Mutating a minibinder against a MaoC family dehydratase

The surface covered by this binder, on a MaoC family dehydratase from Actinomycetes, consisted of an exposed β-strand edge and a neighboring patch of helices and loops. The 70-residue binder laid its first strand along that edge and its first helix across the patch. All structures and binding effects described here were computed, not measured.

Target sequence: MTPVPEPAGTRHLTLDTALAWAEVVDDRNPLHTDPEFAATTRFQRPIAHGSLLFALICDALQQGGAHHGDLTVRFRAPVPLGSTVALERDGAGVRLRCGDHRPVDVTWSPTPADPPSKEHSP

Starting binder: MSEEEREALRLIDRIQALLVEAGIDPIELPVVERRMSDGSPTEIRISVDETPPLPPEYAKAIDALLRRHQ

Predicted complex (target, then binder):
Amino acid sequence: MTPVPEPAGTRHLTLDTALAWAEVVDDRNPLHTDPEFAATTRFQRPIAHGSLLFALICDALQQGGAHHGDLTVRFRAPVPLGSTVALERDGAGVRLRCGDHRPVDVTWSPTPADPPSKEHSP
Amino acid sequence: MSEEEREALRLIDRIQALLVEAGIDPIELPVVERRMSDGSPTEIRISVDETPPLPPEYAKAIDALLRRHQ
């Protein structure tokens, strides 16, 4: 069976996704990785790591050519595993959507390419 | 992924875990700012808005995490 390519900017977040990400960031908090534990919480299902959502946003910006600028991410609501998130172009930036909701607000402010020496000036 | 970036990503998740334990919805928290630069390193600043009040032990724990991160 040939795997179907994922549509551009869409990611289905599964328990396997969360387990793989837990290895990347070394964070196996059962809120993200243990369905039995998550069932005892008000979320009822494991929720995606906030860091994963942040990383997906950064990746989408870079793929769209956004290499210089300031990114602000505000978390508005949890994203349960089993959800599909869509990363959509928003002018020069991106937005992240889950169904009819935006669980994360993204602000992108492009800047000119910064000289490396800026970081040496306190 | 650099160790510095991994630590910043882990900080996002640690703050959200504390908010969940406190019974707080993680609305607008944390706020993550990243400077995207072709020339690395990438700066990540993390802050927590004070809009929802937190029990003192959680507010103190989050402050401690943020101070260690910078």

Each mutant was compared with the template, meaning the best design up to that point. Mutations always refer to the binder.

1. D13I/R34Q changed both the helix and the strand. D13 had hydrogen-bonded to target S51 and the backbone of G50 and S51, while R34 had rested on target F54, C58 and L71. Engineered into the template, the pair was predicted to loosen binding greatly. No reliable pose emerged. Isoleucine cannot make aspartate's side-chain hydrogen bonds, a plausible cause, although the two mutations could not be separated.

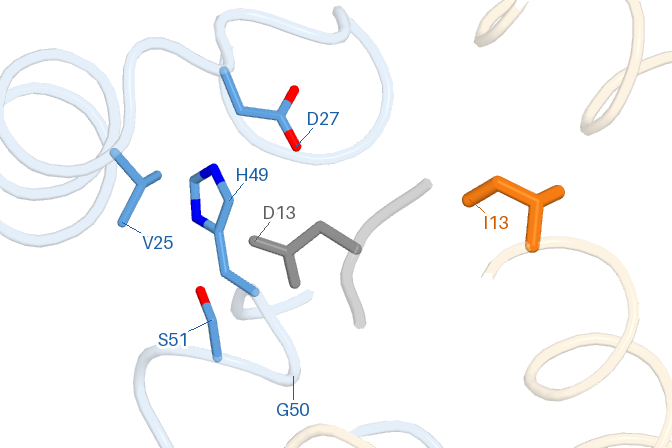
D13I laid onto the earlier pose near target D27, H49, G50 and S51, with the old side chain gray, the new one orange and target residues blue. In every panel, a dashed line is a polar contact in that particular model; the text follows the consensus of the predictions, so the two can differ.

2. R35D reversed the charge of a strand residue that had formed a salt bridge with target D70. For this mutant, predicted binding was far lower. The binder adopted a different pose, and D35 found no stable partner. Replacing attraction with repulsion probably disfavored the original arrangement.

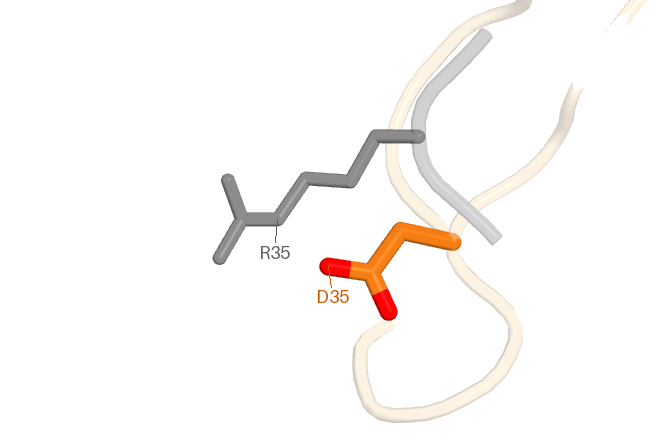
R35D, with the old binder laid onto the new pose and no target residue close enough to draw.

3. The binder was next changed by R34A alone, shortening the side chain that lay against target F54, C58 and L71. What followed was a predicted enhancement, and this mutant became the template. A34 kept the backbone hydrogen bond to L71, while binder M36 gained contact with C58 and binder P41 with F54. Removing a long, charged residue may have let its neighbors settle onto this hydrophobic patch.

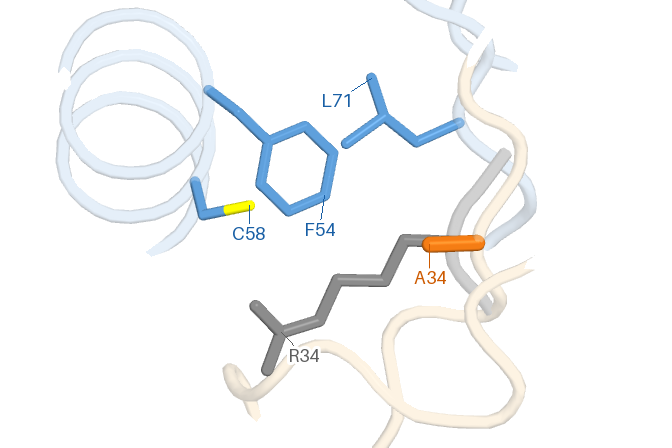
R34A beside target F54, C58 and L71.

4. P30L replaced a strand proline that had leaned on target F75. Modelled binding strength was higher than for the template, and the mutation was carried forward. L30 still touched F75 and now also formed a backbone hydrogen bond with it. Proline lacks an amide hydrogen, so replacing it probably extended the pairing between the strands.

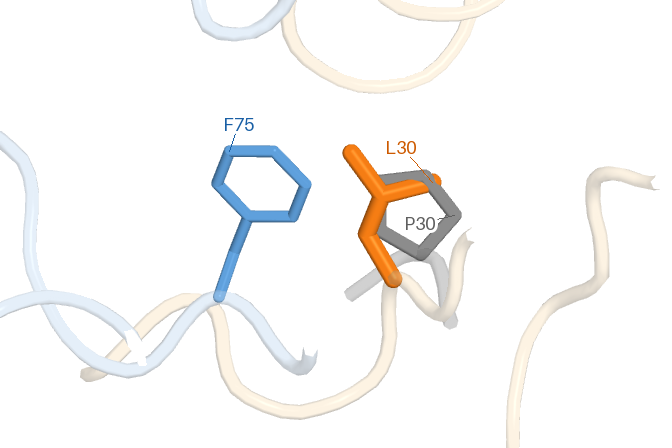
P30L against target F75.

5. D13E added one methylene to the helix residue that bonded to target G50 and S51, close to the like charge of target D27. The predicted effect on binding was a large reduction. E13 kept the bonds to S51 but lost the one to G50 and pressed against D27. The longer acid apparently fitted the hydrogen-bonding site poorly and crowded another negative charge.

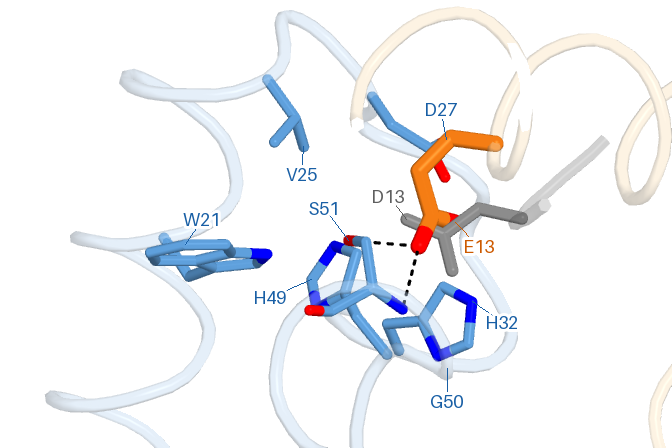
D13E among target residues including D27, H49, G50 and S51.

6. I12A/E28L altered a helix residue nestled against target G50, S51 and F54, and a loop residue resting on target R76. The computed interface was far worse than the template's. L28 stayed on R76 and added a backbone bond to F75, but A12 had no lasting contact, and binder L9 lost target W21 and V25. Lost packing under the helix seemed the likelier cause, though neither mutation was tested alone.

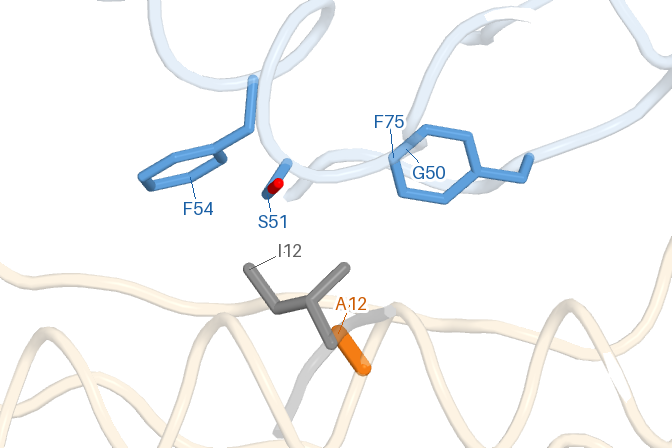
I12A near target G50, S51, F54 and F75.

7. A34V enlarged the strand alanine, which by now touched target F54 as well as pairing with L71. Introduced into the template, it was predicted to weaken binding. V34 added packing against L71, but binder M36 lost C58 and binder P41 lost F54, the contacts that had arrived with alanine. Like arginine, valine seemed to take up room its neighbors could use better.

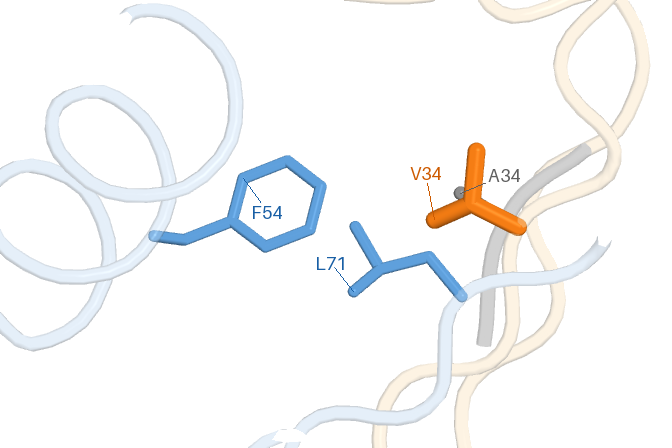
A34V beside target F54 and L71.

8. P26G/E28G/E33T/S37V changed two loop and two strand positions. P26 and E28 had lain against target R76, E33 had touched T72, and S37 had only brushed H67 and H68. For this combination, predicted binding was higher, and all four mutations entered the template. G26 made little contact, G28 formed backbone hydrogen bonds with R74 and F75, and T33 and V37 kept their predecessors' partners. Glycine may have eased the loop into place, and threonine and valine suit strands, but no single mutation could be credited.

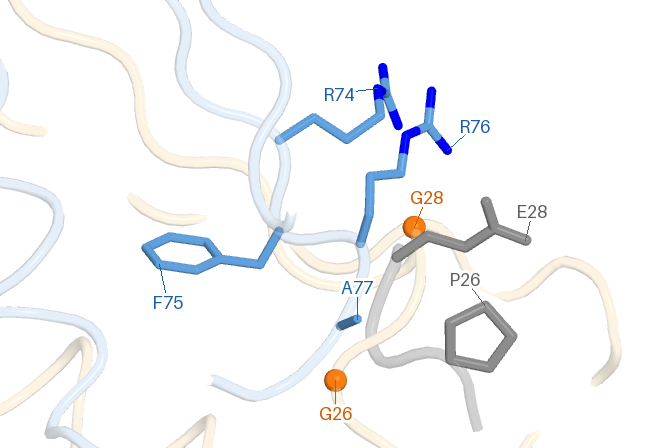
E28G and P26G alongside target R74, F75, R76 and A77.

9. M36F put an aromatic ring where the strand methionine had packed against target C58, L71 and W108. The result was a predicted impairment. F36 kept those partners and reached L61 and H68 too, but binder D38 lost its packing on H68 and binder P41 lost F54. The rigid ring probably disturbed its surroundings more than flexible methionine did.

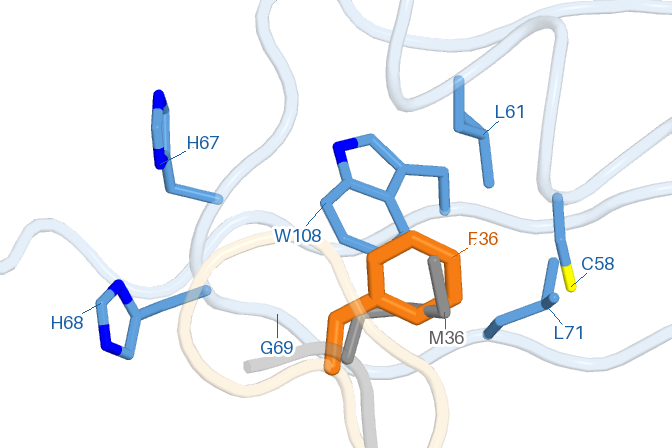
M36F among target residues including C58, L61, H68, L71 and W108.

10. Q16H/L30F replaced a helix glutamine, hydrogen-bonded to the backbone of target G50, and the strand leucine on target F75. Binding strength was expected to be lower than for the template. F30 made the same contacts as leucine, whereas H16 lost the hydrogen bond and only grazed I47 and G50. That suggested position 16 as the cause, without isolating it.

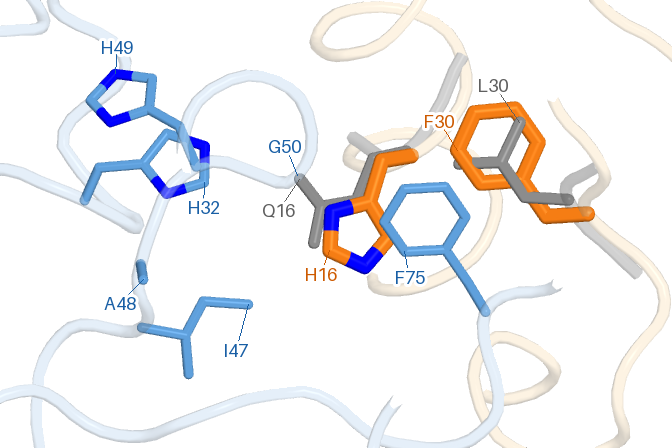
L30F and Q16H, with target residues including I47, G50 and F75.

11. Q16M/V20Y/I27E/L30F revisited those positions and added two more. Besides Q16 on target G50 and L30 on F75, it replaced helix residue V20, which sat on L31 and F43, and loop residue I27, which hardly reached the target. The predicted effect was about neutral, so the template stayed. M16 traded its hydrogen bond for packing on G50 and F75, Y20 extended to I47 and P78, and E27 made a backbone bond with R76. These gains may have offset the losses, which included binder D49's salt bridge with target R74.

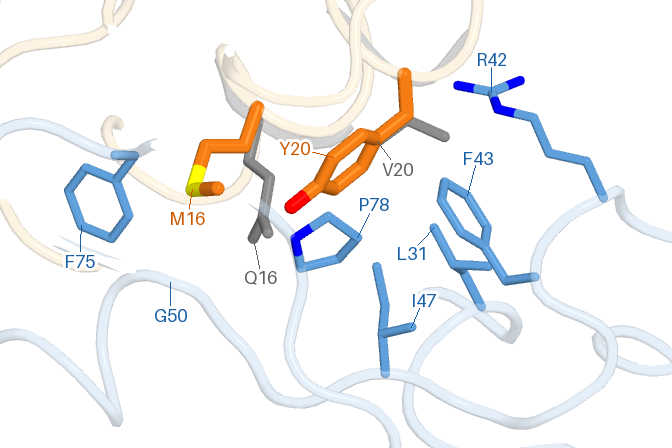
V20Y and Q16M, with target L31, F43, I47, G50, F75 and P78.

12. D13W/Q16M/L29M/L30F replaced both helix residues that bonded to target G50, along with L29, which skimmed target F75, and L30, which paired with it. The modelled interface was much worse than the template's. W13 packed against G50, S51, F54 and F75 without hydrogen bonds, and binder L9 lost W21, V25 and S51. Q16M and L30F had been tolerated in the previous combination, so the bulky tryptophan was the main suspect.

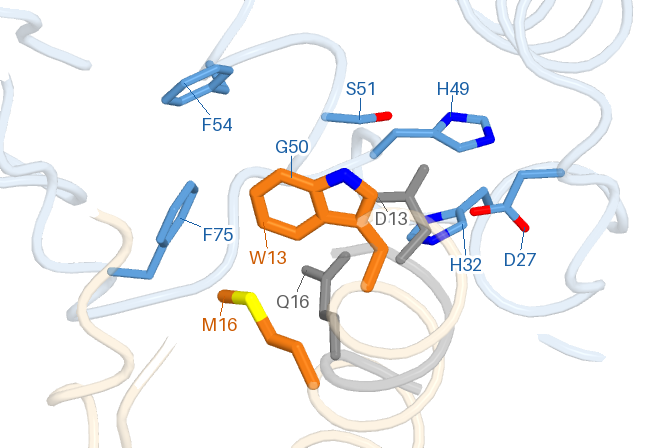
D13W and Q16M near target H49, G50, S51, F54 and F75.

13. I27K/V31S changed a loop residue at the fringe of target F75 and R76, and a strand residue lying on target R74. Built into the template, the pair was predicted to tighten binding, and both were kept. Neither new side chain made much contact. Binder I12 gained F75, while G28 lost its backbone bond to F75 and D49 its salt bridge with R74. The contacts did not explain the gain.

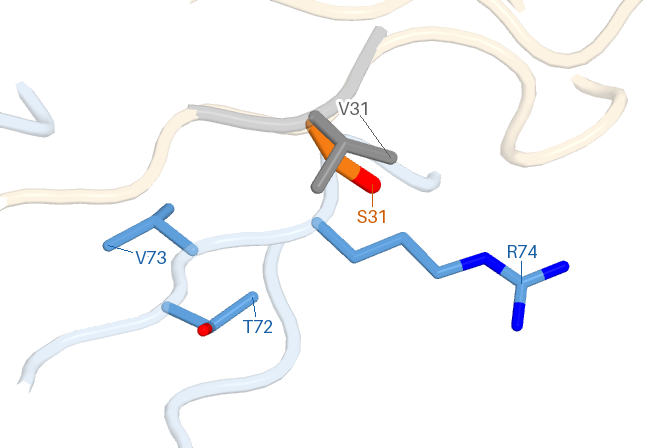
V31S beside target T72, V73 and R74.

14. V32S swapped out a strand valine that covered target F54 and F75 and paired with V73. For this mutant, computed binding was roughly steady, and valine was retained. S32 kept F54 and the backbone bond but lost F75, and some neighboring packing disappeared. The backbone pairing may have mattered more here than the side chain.

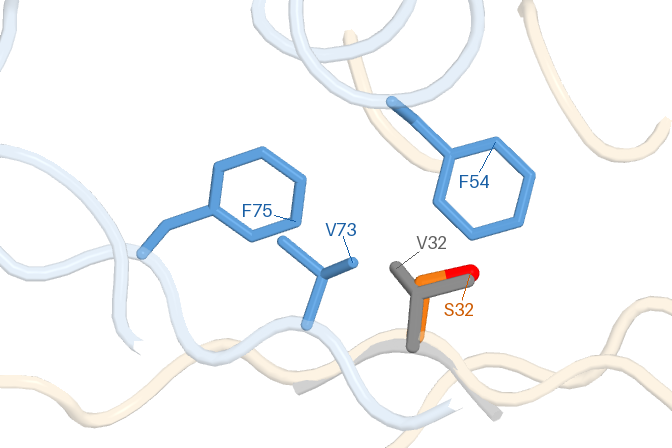
V32S with target F54, V73 and F75.

15. I24L/D38Y changed two loop residues. I24 had no consistent target contact, while D38 had hydrogen-bonded to target H68 and the backbone of H67. What followed was essentially no predicted change, and neither was adopted. L24 stayed clear of the target. Y38 lost the hydrogen bonds to H68 but still packed against it and paired with H67, which may have sufficed.

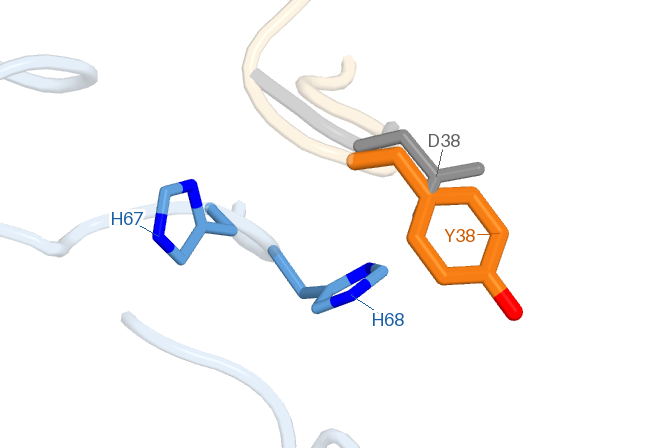
D38Y beside target H67 and H68 in the double mutant.

16. D38Y was then made alone, again replacing the aspartate at target H67 and H68. Predicted binding strength was about level with the template, which stayed unchanged. Y38 kept the packing and both backbone-mediated bonds, losing only the side-chain hydrogen bond to H68. That bond appeared dispensable.

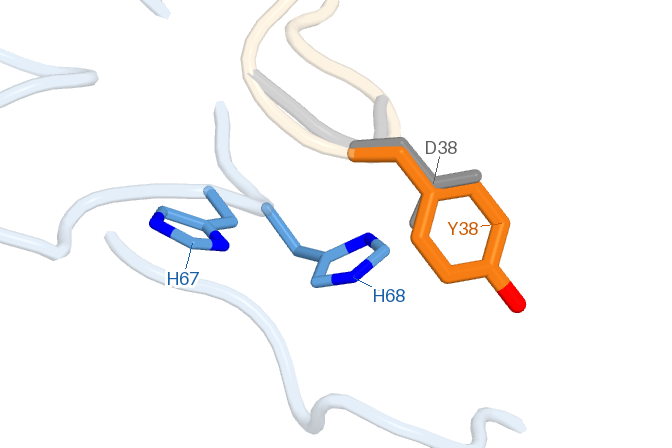
D38Y alone, beside target H67 and H68.

17. V20P placed proline in the helix, where valine had touched target L31 and F43 and made a backbone bond to R42. The predicted effect was a large reduction in binding. P20 kept the R42 bond but lost both hydrophobic contacts, and binder G28 and V32 each lost a contact too. Proline probably distorted the helix and shifted the loop beyond it.

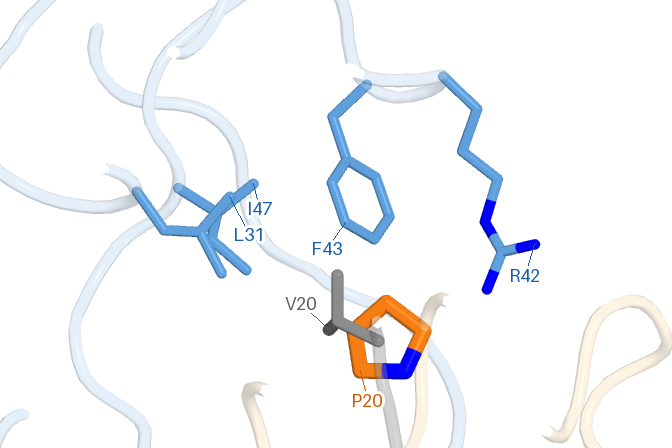
V20P near target L31, R42, F43 and I47.

The best design was mutant 13, which carried P26G/I27K/E28G/P30L/V31S/E33T/R34A/S37V. It had a confidently modelled interface and was predicted to bind far better than the starting binder.

Final binder: MSEEEREALRLIDRIQALLVEAGIDGKGLLSVTARMVDGSPTEIRISVDETPPLPPEYAKAIDALLRRHQ

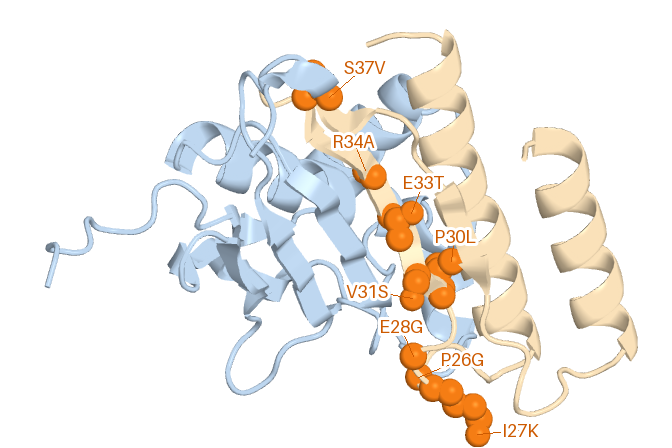
The final complex, with the target pale blue, the binder pale orange and the side chains that differ from the start as orange spheres.

Against this target, the predictions favored a binder strand whose backbone paired along the exposed edge, with binder positions 30, 32, 34 and 36 meeting target F75, V73, L71 and G69. Position 30 preferred leucine to proline, position 34 preferred alanine to arginine or valine, and position 36 preferred methionine to phenylalanine. Positions 32 and 38 were more forgiving, accepting serine and tyrosine respectively.

On the binder's helix, the predictions favored a short aspartate at position 13 to hydrogen-bond with target G50 and S51, since even glutamate fared badly. Around it, the best design kept hydrophobic L9 and I12 against target F54, Q16 bonded to G50, and V20 on L31 and F43. The changes to avoid were proline at position 20, an acid at position 35 facing target D70 and, less certainly, a shortened side chain at position 12. Extra bulk at positions 34 and 36 brought new contacts but weaker predicted binding, so those sites seemed to favor side chains that left their neighbors room to pack.